Student: The target is a dehydrogenase from Halobacteria: MTVESLAEREGWRAEDFAARVHYQGEGDRYSVEYYAPSDCILYWKVKGDGETAVPVGRETVPDPLRERVRIDLEAAGIDPAVEGRSL

The starting antibody Fv, numbered sequentially along each chain, is: VH: EVQLVESGGGLVQPGGSLRLSCAASGFTFDSTAMNWVRQAPGKGLEWVGQIFKVNGVATTHYAESVKGRFTISRDDSKNSLYLQMNSLKTEDTAVYYCARAQLPYRYTLAYWGQGTTVTVSS VL: DIVMTQTPLSLSVTPGQPASISCKSSQSLVDDFGDNSLNWVLQKPGQSPQRLIYEASRRASGVPDRFSGSGSGTDFTLKISRVEAEDVGVYYCMQSYSSPTFGQGTKLEIK

Predicted complex (target, then binder):
Amino acid sequence: MTVESLAEREGWRAEDFAARVHYQGEGDRYSVEYYAPSDCILYWKVKGDGETAVPVGRETVPDPLRERVRIDLEAAGIDPAVEGRSL
Amino acid sequence: EVQLVESGGGLVQPGGSLRLSCAASGFTFDSTAMNWVRQAPGKGLEWVGQIFKVNGVATTHYAESVKGRFTISRDDSKNSLYLQMNSLKTEDTAVYYCARAQLPYRYTLAYWGQGTTVTVSS
Amino acid sequence: DIVMTQTPLSLSVTPGQPASISCKSSQSLVDDFGDNSLNWVLQKPGQSPQRLIYEASRRASGVPDRFSGSGSGTDFTLKISRVEAEDVGVYYCMQSYSSPTFGQGTKLEIK
């Protein structure tokens, strides 16, 4: 399955129907999730306390994570167009 | 403060139906995964199912023990979560809790309601 | 389904003394970041469950620091450094790696 293929990429974790990768920025943590039931990417900004997360657009996610997600999706056989379908 | 209040429990005969409600407040309801968990008398906790809505599309997942009999739905305009229970069995007797996941996760149950009791008996 | 096994199932503790509860999962709960999808939940008598610990070792807001969680992979421990009267209840471990499953519960009582 595409979730399992993505989870084989470094840093990705499978969560049943989703795969997730985390990135620690300077002050904030980002969590990016491919959610297979909706065939979409969810971008989460996790505030510094770790207990609050808000959905954000792809452009808010900094490089190198933003570019890494594109590369990993392509390597897992997931059409990168799914990135344009998030929130 | 996050508040979750369940209602709709009661006594029902095997084969009957019942609809539970969970009224939510104190958080942004429409971006949160909501879960149902139950506890049979004198027993431990058992996850029942989940609803998660993304881009207007809701998806649901269920424990095998209730799949095909229970349906989870939500009404975001009323900040409400529902559990429709059909073809009830005596083993469905339990206190039913709604629980909110901690974003960005769907299964990390951070907040729990007070529960509503369902008794299925002849 | 991931099976969660708790020991002991019952504890009787003198106030002020430590308590320790073990939880084992049938498969690893650790991800590539080293985070563990293991949670501890307390249900006090007559109350609904409340979260104590998430990610194996992180205390939820408002949880006293006498509660601590540890462990990784398949073996996890909840410790209470000094048990108080308000700590009575049933403690459950819960995996959130996938669709949640719970341990059988550990009932903590005061001697």

Tutor: All structures and changes in binding here are predicted, not measured.

Student: Heavy-chain Q102->K: good idea or bad idea for binding?

Tutor: Good idea; predicted affinity rises, and this mutant becomes the incumbent. Glutamine only grazes target E51, and lysine only grazes target T52. Heavy-chain T59 gains contact with target F17, while heavy-chain H61 loses a hydrogen bond to target Y35. These contacts don't clearly explain the gain.

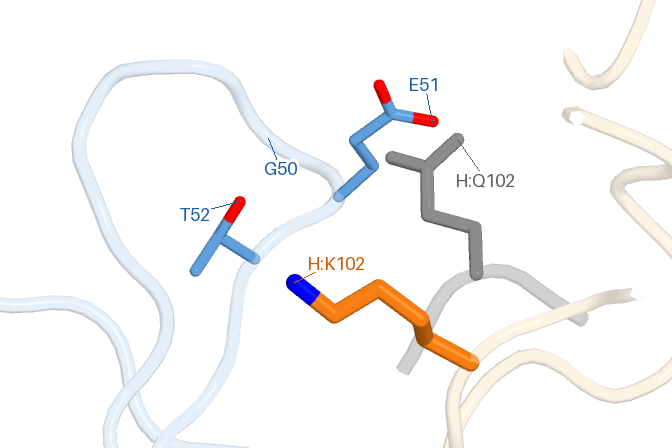
Heavy-chain Q102->K, with the old side chain gray, the new one orange, and target G50, E51 and T52 blue. Dashes in these pictures mark polar contacts in a single prediction; the text goes by what most predictions agree on, which may be fewer bonds.

Student: Suppose someone swaps in heavy-chain F52->L/light-chain E55->H. Is that an upgrade?

Tutor: Yes, a large predicted upgrade, and both are kept. Leucine lies against target F17 and Y35 as phenylalanine does, and histidine preserves the contact with target G50. Heavy-chain S31 gains contacts with target W44 and S86. Removing a negative charge near target D49 and E51 may help, but neither replacement can be credited alone.

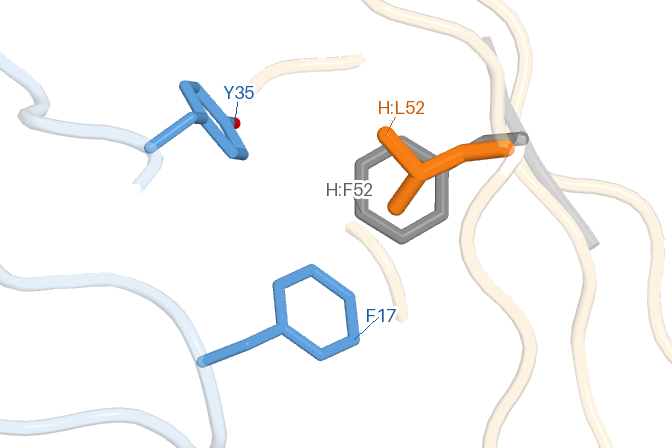
Heavy-chain F52->L beside target F17 and Y35.

Student: Does heavy-chain T59->P/light-chain Y54->F bind less or more avidly than the incumbent?

Tutor: Less avidly, by prediction. Proline keeps target F17 and adds P37. Phenylalanine still meets target E51 but lacks the hydroxyl that bonds to the target's D49 backbone. Hydrogen bonds to target S86 and L87 also go, and either replacement could be responsible.

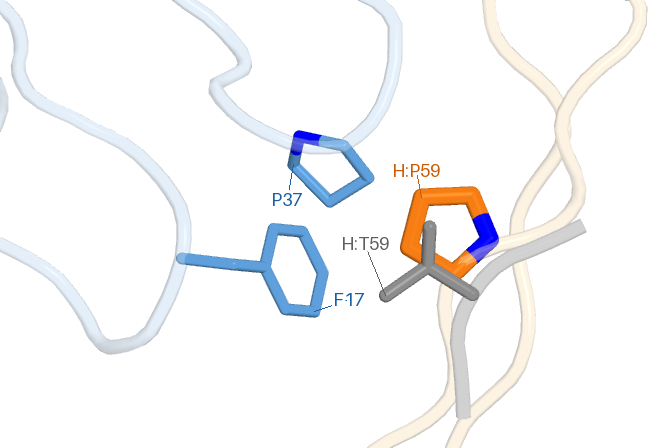
Heavy-chain T59->P beside target F17 and P37.

Student: Does heavy-chain P104->S make this a weaker binder?

Tutor: Yes, it is predicted to be much weaker. Serine retains the backbone hydrogen bond to target R20 and the contact with W44, but loses A53. Proline's ring probably both fills this nonpolar patch and holds CDR-H3 in shape.

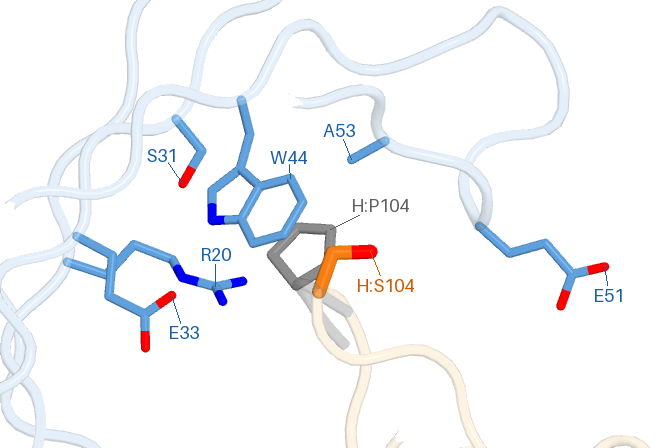
Heavy-chain P104->S near target R20, W44 and A53.

Student: Is heavy-chain R106->M a good idea or a bad one?

Tutor: A bad one; predicted binding drops sharply. Arginine forms salt bridges with target E15 and D16 and a hydrogen bond to the E15 backbone. Uncharged methionine keeps only the contact with target F17, suggesting that this acidic loop needs a positive partner.

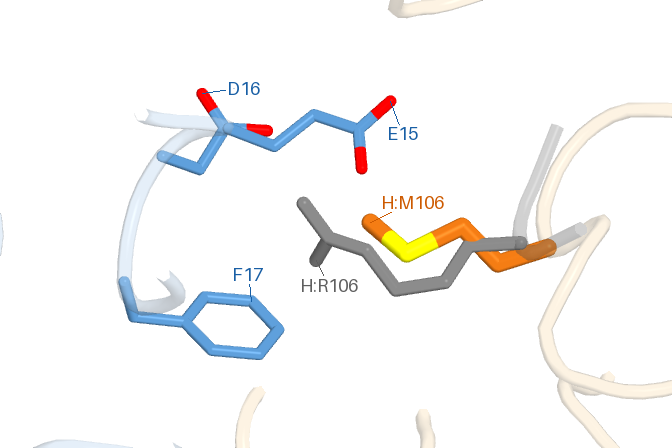
Heavy-chain R106->M beside target E15, D16 and F17.

Student: Would heavy-chain V57->N be an upgrade?

Tutor: More of a wash in predicted binding, so valine stays. It rests against target P37 and S38, whereas asparagine hydrogen-bonds to S38. The polar bond may roughly repay the lost packing.

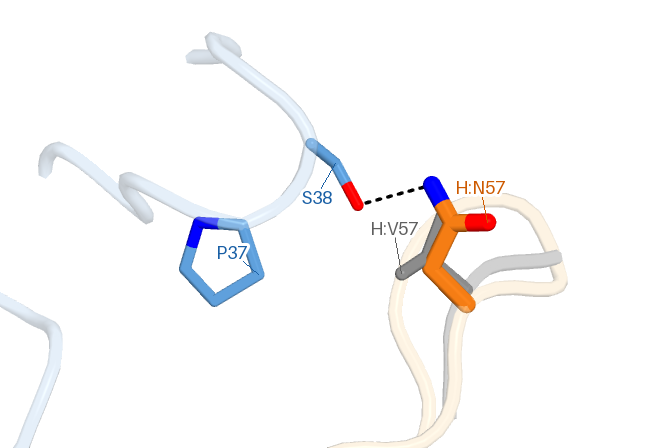
Heavy-chain V57->N beside target P37 and S38.

Student: Does the heavy-chain Y105->S mutant bind less or more avidly?

Tutor: Less avidly, as modelled. Tyrosine reaches from CDR-H3 to lie against target G50 and E51, bonding to the G50 backbone. Serine makes no lasting contact, probably because it is too short. A new salt bridge between heavy-chain K102 and target E51 apparently cannot compensate.

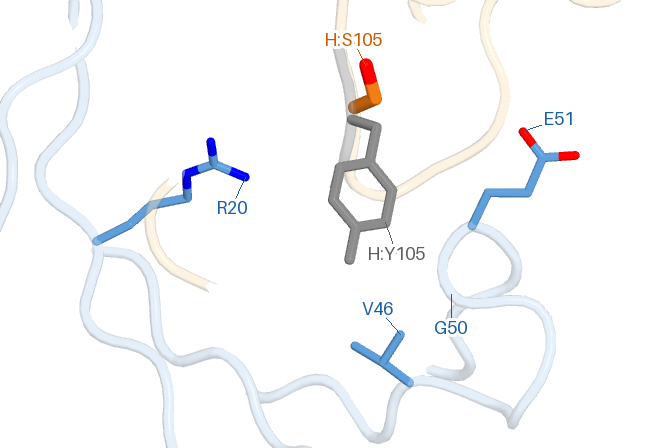
Heavy-chain Y105->S near target G50 and E51.

Student: I wonder whether light-chain F33->Y weakens binding.

Tutor: It is predicted to be equivalent, and phenylalanine stays. This CDR-L1 ring touches target H22, R29, Y30 and V46. Tyrosine adds hydrogen bonds to H22 and the Y30 backbone but gives up packing against Y30 and V46, seemingly an even trade.

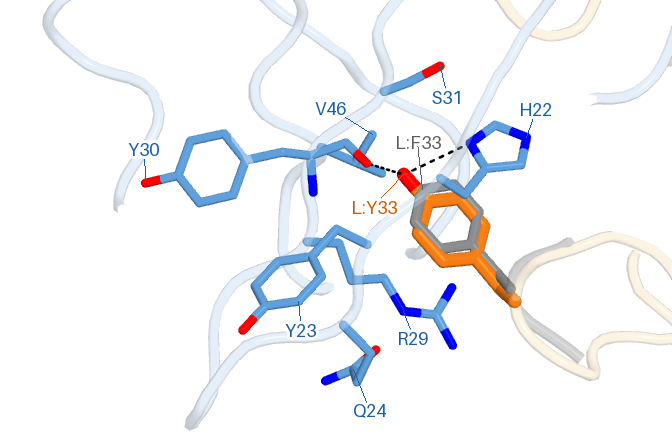
Light-chain F33->Y among target H22, R29, Y30 and V46.

Student: Light-chain D32->N: good idea or bad?

Tutor: Good; computed affinity rises, and asparagine joins the incumbent. It keeps the contact with target H22 and adds a hydrogen bond to the target's G11 backbone. An amide can donate to a backbone carbonyl where aspartate cannot, which plausibly explains the gain. Light-chain Y97 also gains a hydrogen bond to target R13.

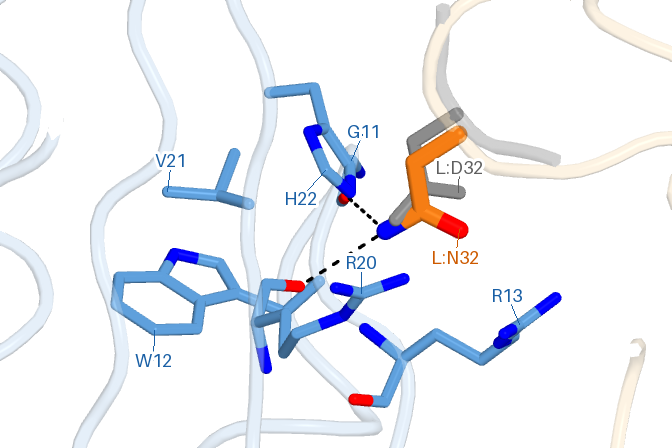
Light-chain D32->N near target G11, R13 and H22.

Student: Suppose heavy-chain F29->Q goes in. An upgrade?

Tutor: No, a predicted downgrade. Phenylalanine only brushes target S86 and L87, and glutamine has no stable target contact. Heavy-chain S31 loses a hydrogen bond to target S86, so the ring may work indirectly, by supporting CDR-H1.

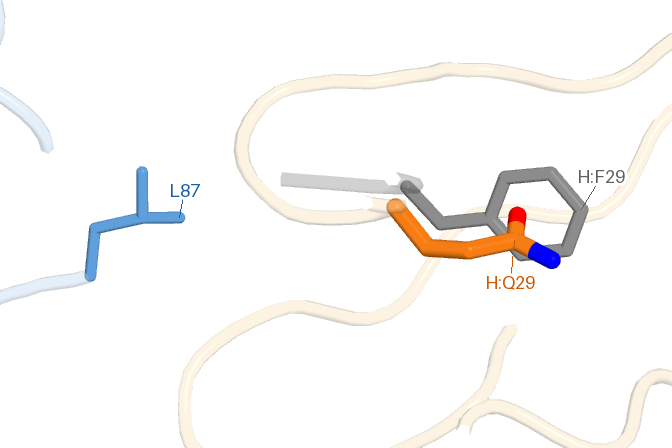
Heavy-chain F29->Q near target L87.

Student: Is binding less or more avid with heavy-chain P104->K/light-chain D35->E?

Tutor: Far less avid, the prediction says. Glutamate preserves the salt bridge to target R29. Lysine keeps proline's contacts but brings a positive charge close to target R20. Repulsion and lost loop rigidity are plausible causes, although the two replacements aren't separated.

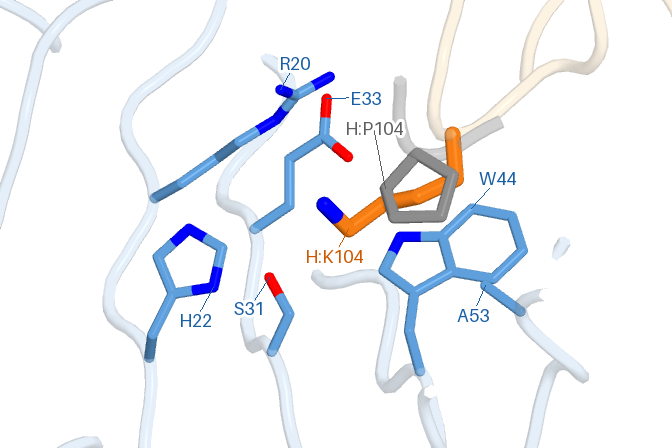
Heavy-chain P104->K near target R20, W44 and A53.

Student: Does light-chain F33->E make the binder weaker?

Tutor: Not weaker, just equivalent in predicted binding, so the incumbent stands. Glutamate keeps target H22 and Y23 while losing R29, Y30 and V46. Together with the tyrosine mutant, this suggests a tolerant position despite the ring's broad contact.

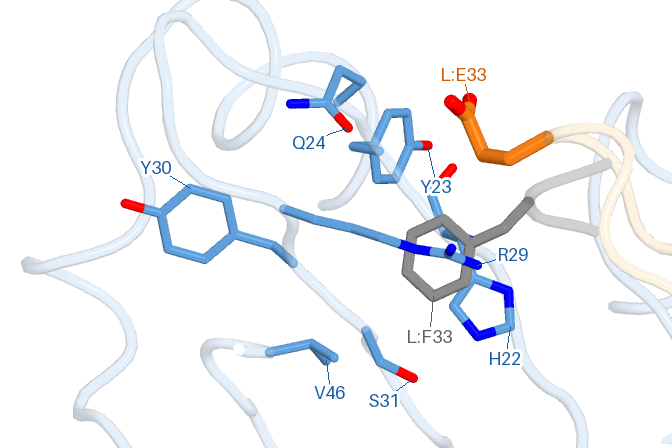
Light-chain F33->E among target H22, Y23, R29, Y30 and V46.

Student: What about heavy-chain S31->L/light-chain N32->S, good idea or bad?

Tutor: Bad; expected binding drops. Leucine touches target W44 and P55 but gives up the hydrogen bonds to S86. On the light chain, serine loses asparagine's bond to target G11. Both sites shed polar contacts, so either could matter.

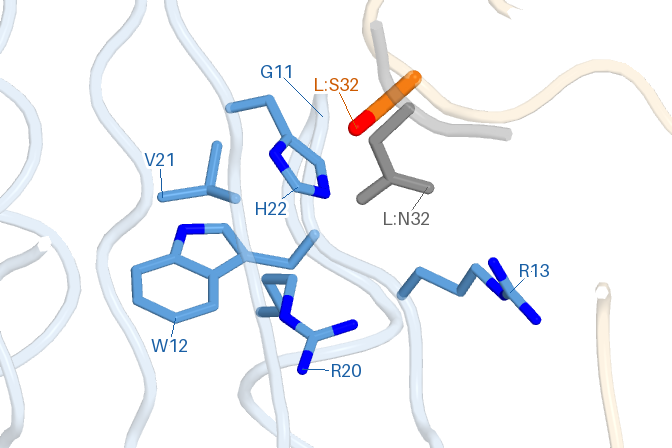
Light-chain N32->S near target G11 and H22.

Student: Would swapping in heavy-chain D30->P/light-chain Y97->A be an upgrade?

Tutor: No, a predicted wash, and neither is kept. Proline loosens the contact with target L87, and alanine loses tyrosine's packing and hydrogen bonds with target R13. A new salt bridge from heavy-chain K102 to target E51 may offset this, or the lost contacts may contribute little.

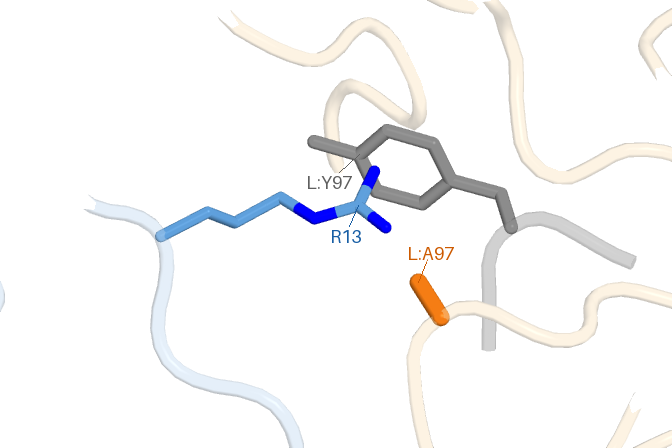
Light-chain Y97->A beside target R13.

Student: Does heavy-chain N55->Q bind less or more avidly than the incumbent?

Tutor: Less avidly, as computed. Asparagine sits against target C40 and G84 and pairs backbone to backbone with R85. Glutamine touches target S38 and C40 and bonds to the S86 backbone instead. Its extra length may disturb the fit of CDR-H2 along the target's C-terminal tail.

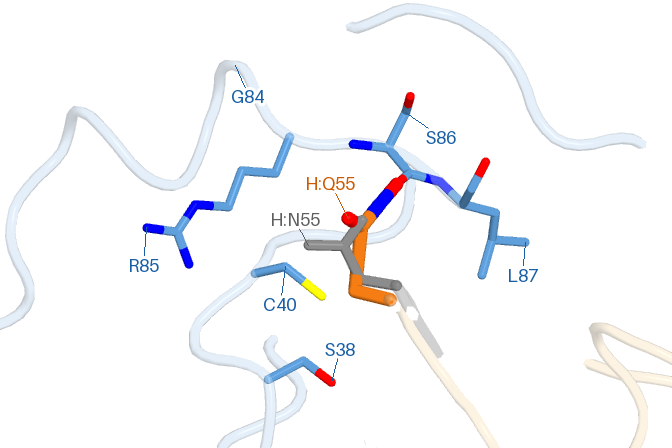
Heavy-chain N55->Q near target S38, C40, G84, R85 and S86.

Student: Might heavy-chain S31->N/V54->I give a weaker binder?

Tutor: Yes, a far weaker one by prediction. Asparagine loses serine's contacts with target W44 and S86 and merely skims L87. Isoleucine meets target Y35 and L42 as valine does, but neighboring CDR-H2 residues lose contacts. Extra bulk at either site could be the cause.

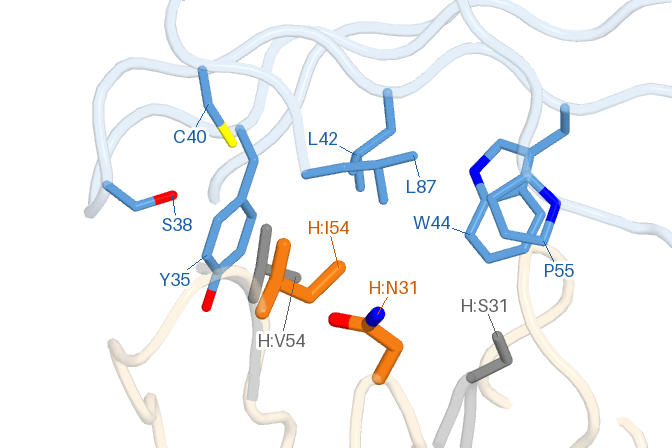
Heavy-chain S31->N/V54->I near target Y35, L42, W44 and L87.

Student: And heavy-chain R106->M, now on the incumbent carrying light-chain N32: good idea or bad?

Tutor: Bad again; predicted binding drops. Methionine only grazes target R20, with none of arginine's hold on E15, D16 and F17. That reinforces the case for a positive charge here.

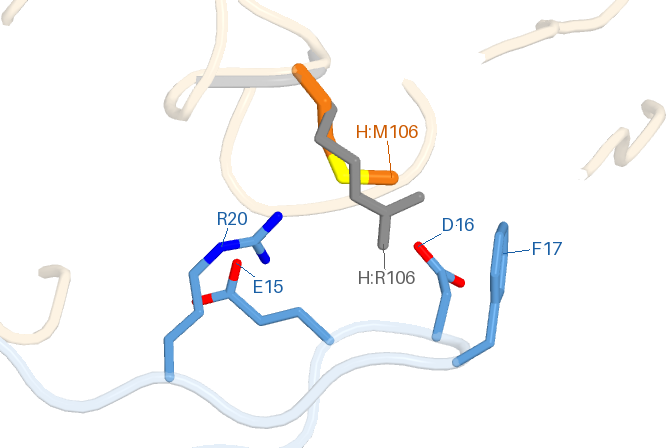
Heavy-chain R106->M near target E15, D16, F17 and R20.

Student: Suppose someone tries heavy-chain V54->N. Is that an upgrade?

Tutor: No, a large predicted downgrade. Both residues touch target Y35 and L42, but a polar amide probably suits that hydrophobic surface poorly. Heavy-chain S31 also loses its contacts with target W44 and S86.

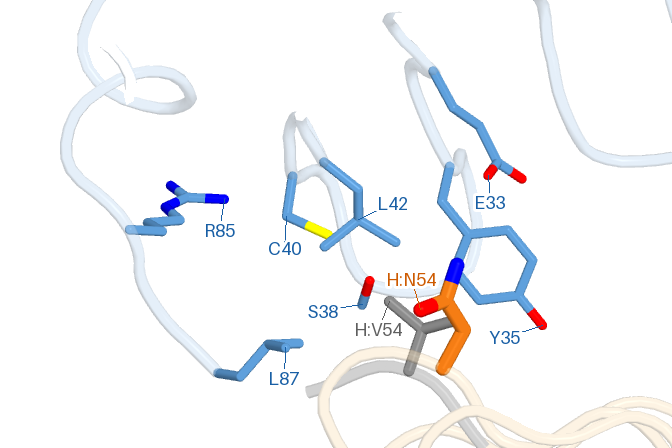
Heavy-chain V54->N beside target Y35 and L42.

Student: Which design is best overall?

Tutor: The one carrying heavy-chain F52->L/Q102->K and light-chain D32->N/E55->H. It has a confidently modelled interface and is predicted to bind far better than the start: VH: EVQLVESGGGLVQPGGSLRLSCAASGFTFDSTAMNWVRQAPGKGLEWVGQILKVNGVATTHYAESVKGRFTISRDDSKNSLYLQMNSLKTEDTAVYYCARAKLPYRYTLAYWGQGTTVTVSS VL: DIVMTQTPLSLSVTPGQPASISCKSSQSLVDNFGDNSLNWVLQKPGQSPQRLIYHASRRASGVPDRFSGSGSGTDFTLKISRVEAEDVGVYYCMQSYSSPTFGQGTKLEIK

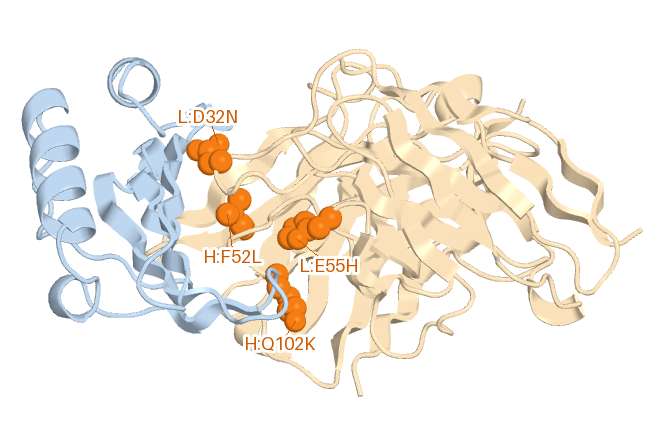
The final complex, with the target pale blue, the binder pale orange, and side chains that differ from the start as orange spheres.

Student: So what does this target want from a binder?

Tutor: In the heavy chain, the predictions favor arginine at 106 for target E15 and D16, proline at 104 against target W44 and A53, and tyrosine at 105 reaching target G50 and E51. They also favor a small hydrophobic residue at 54 for target Y35 and L42, asparagine at 55 along the target's tail, and phenylalanine at 29. In the light chain, they prefer asparagine at 32 for the target's G11 backbone, while 33 is forgiving.

Heavy-chain K102 is favored for unclear reasons, and support for heavy-chain S31 and L52 and light-chain H55 comes only from paired replacements. The predictions argue against removing the charge at heavy-chain 106, replacing the proline at 104, shrinking 105, lengthening 55, or making 29 or 54 polar.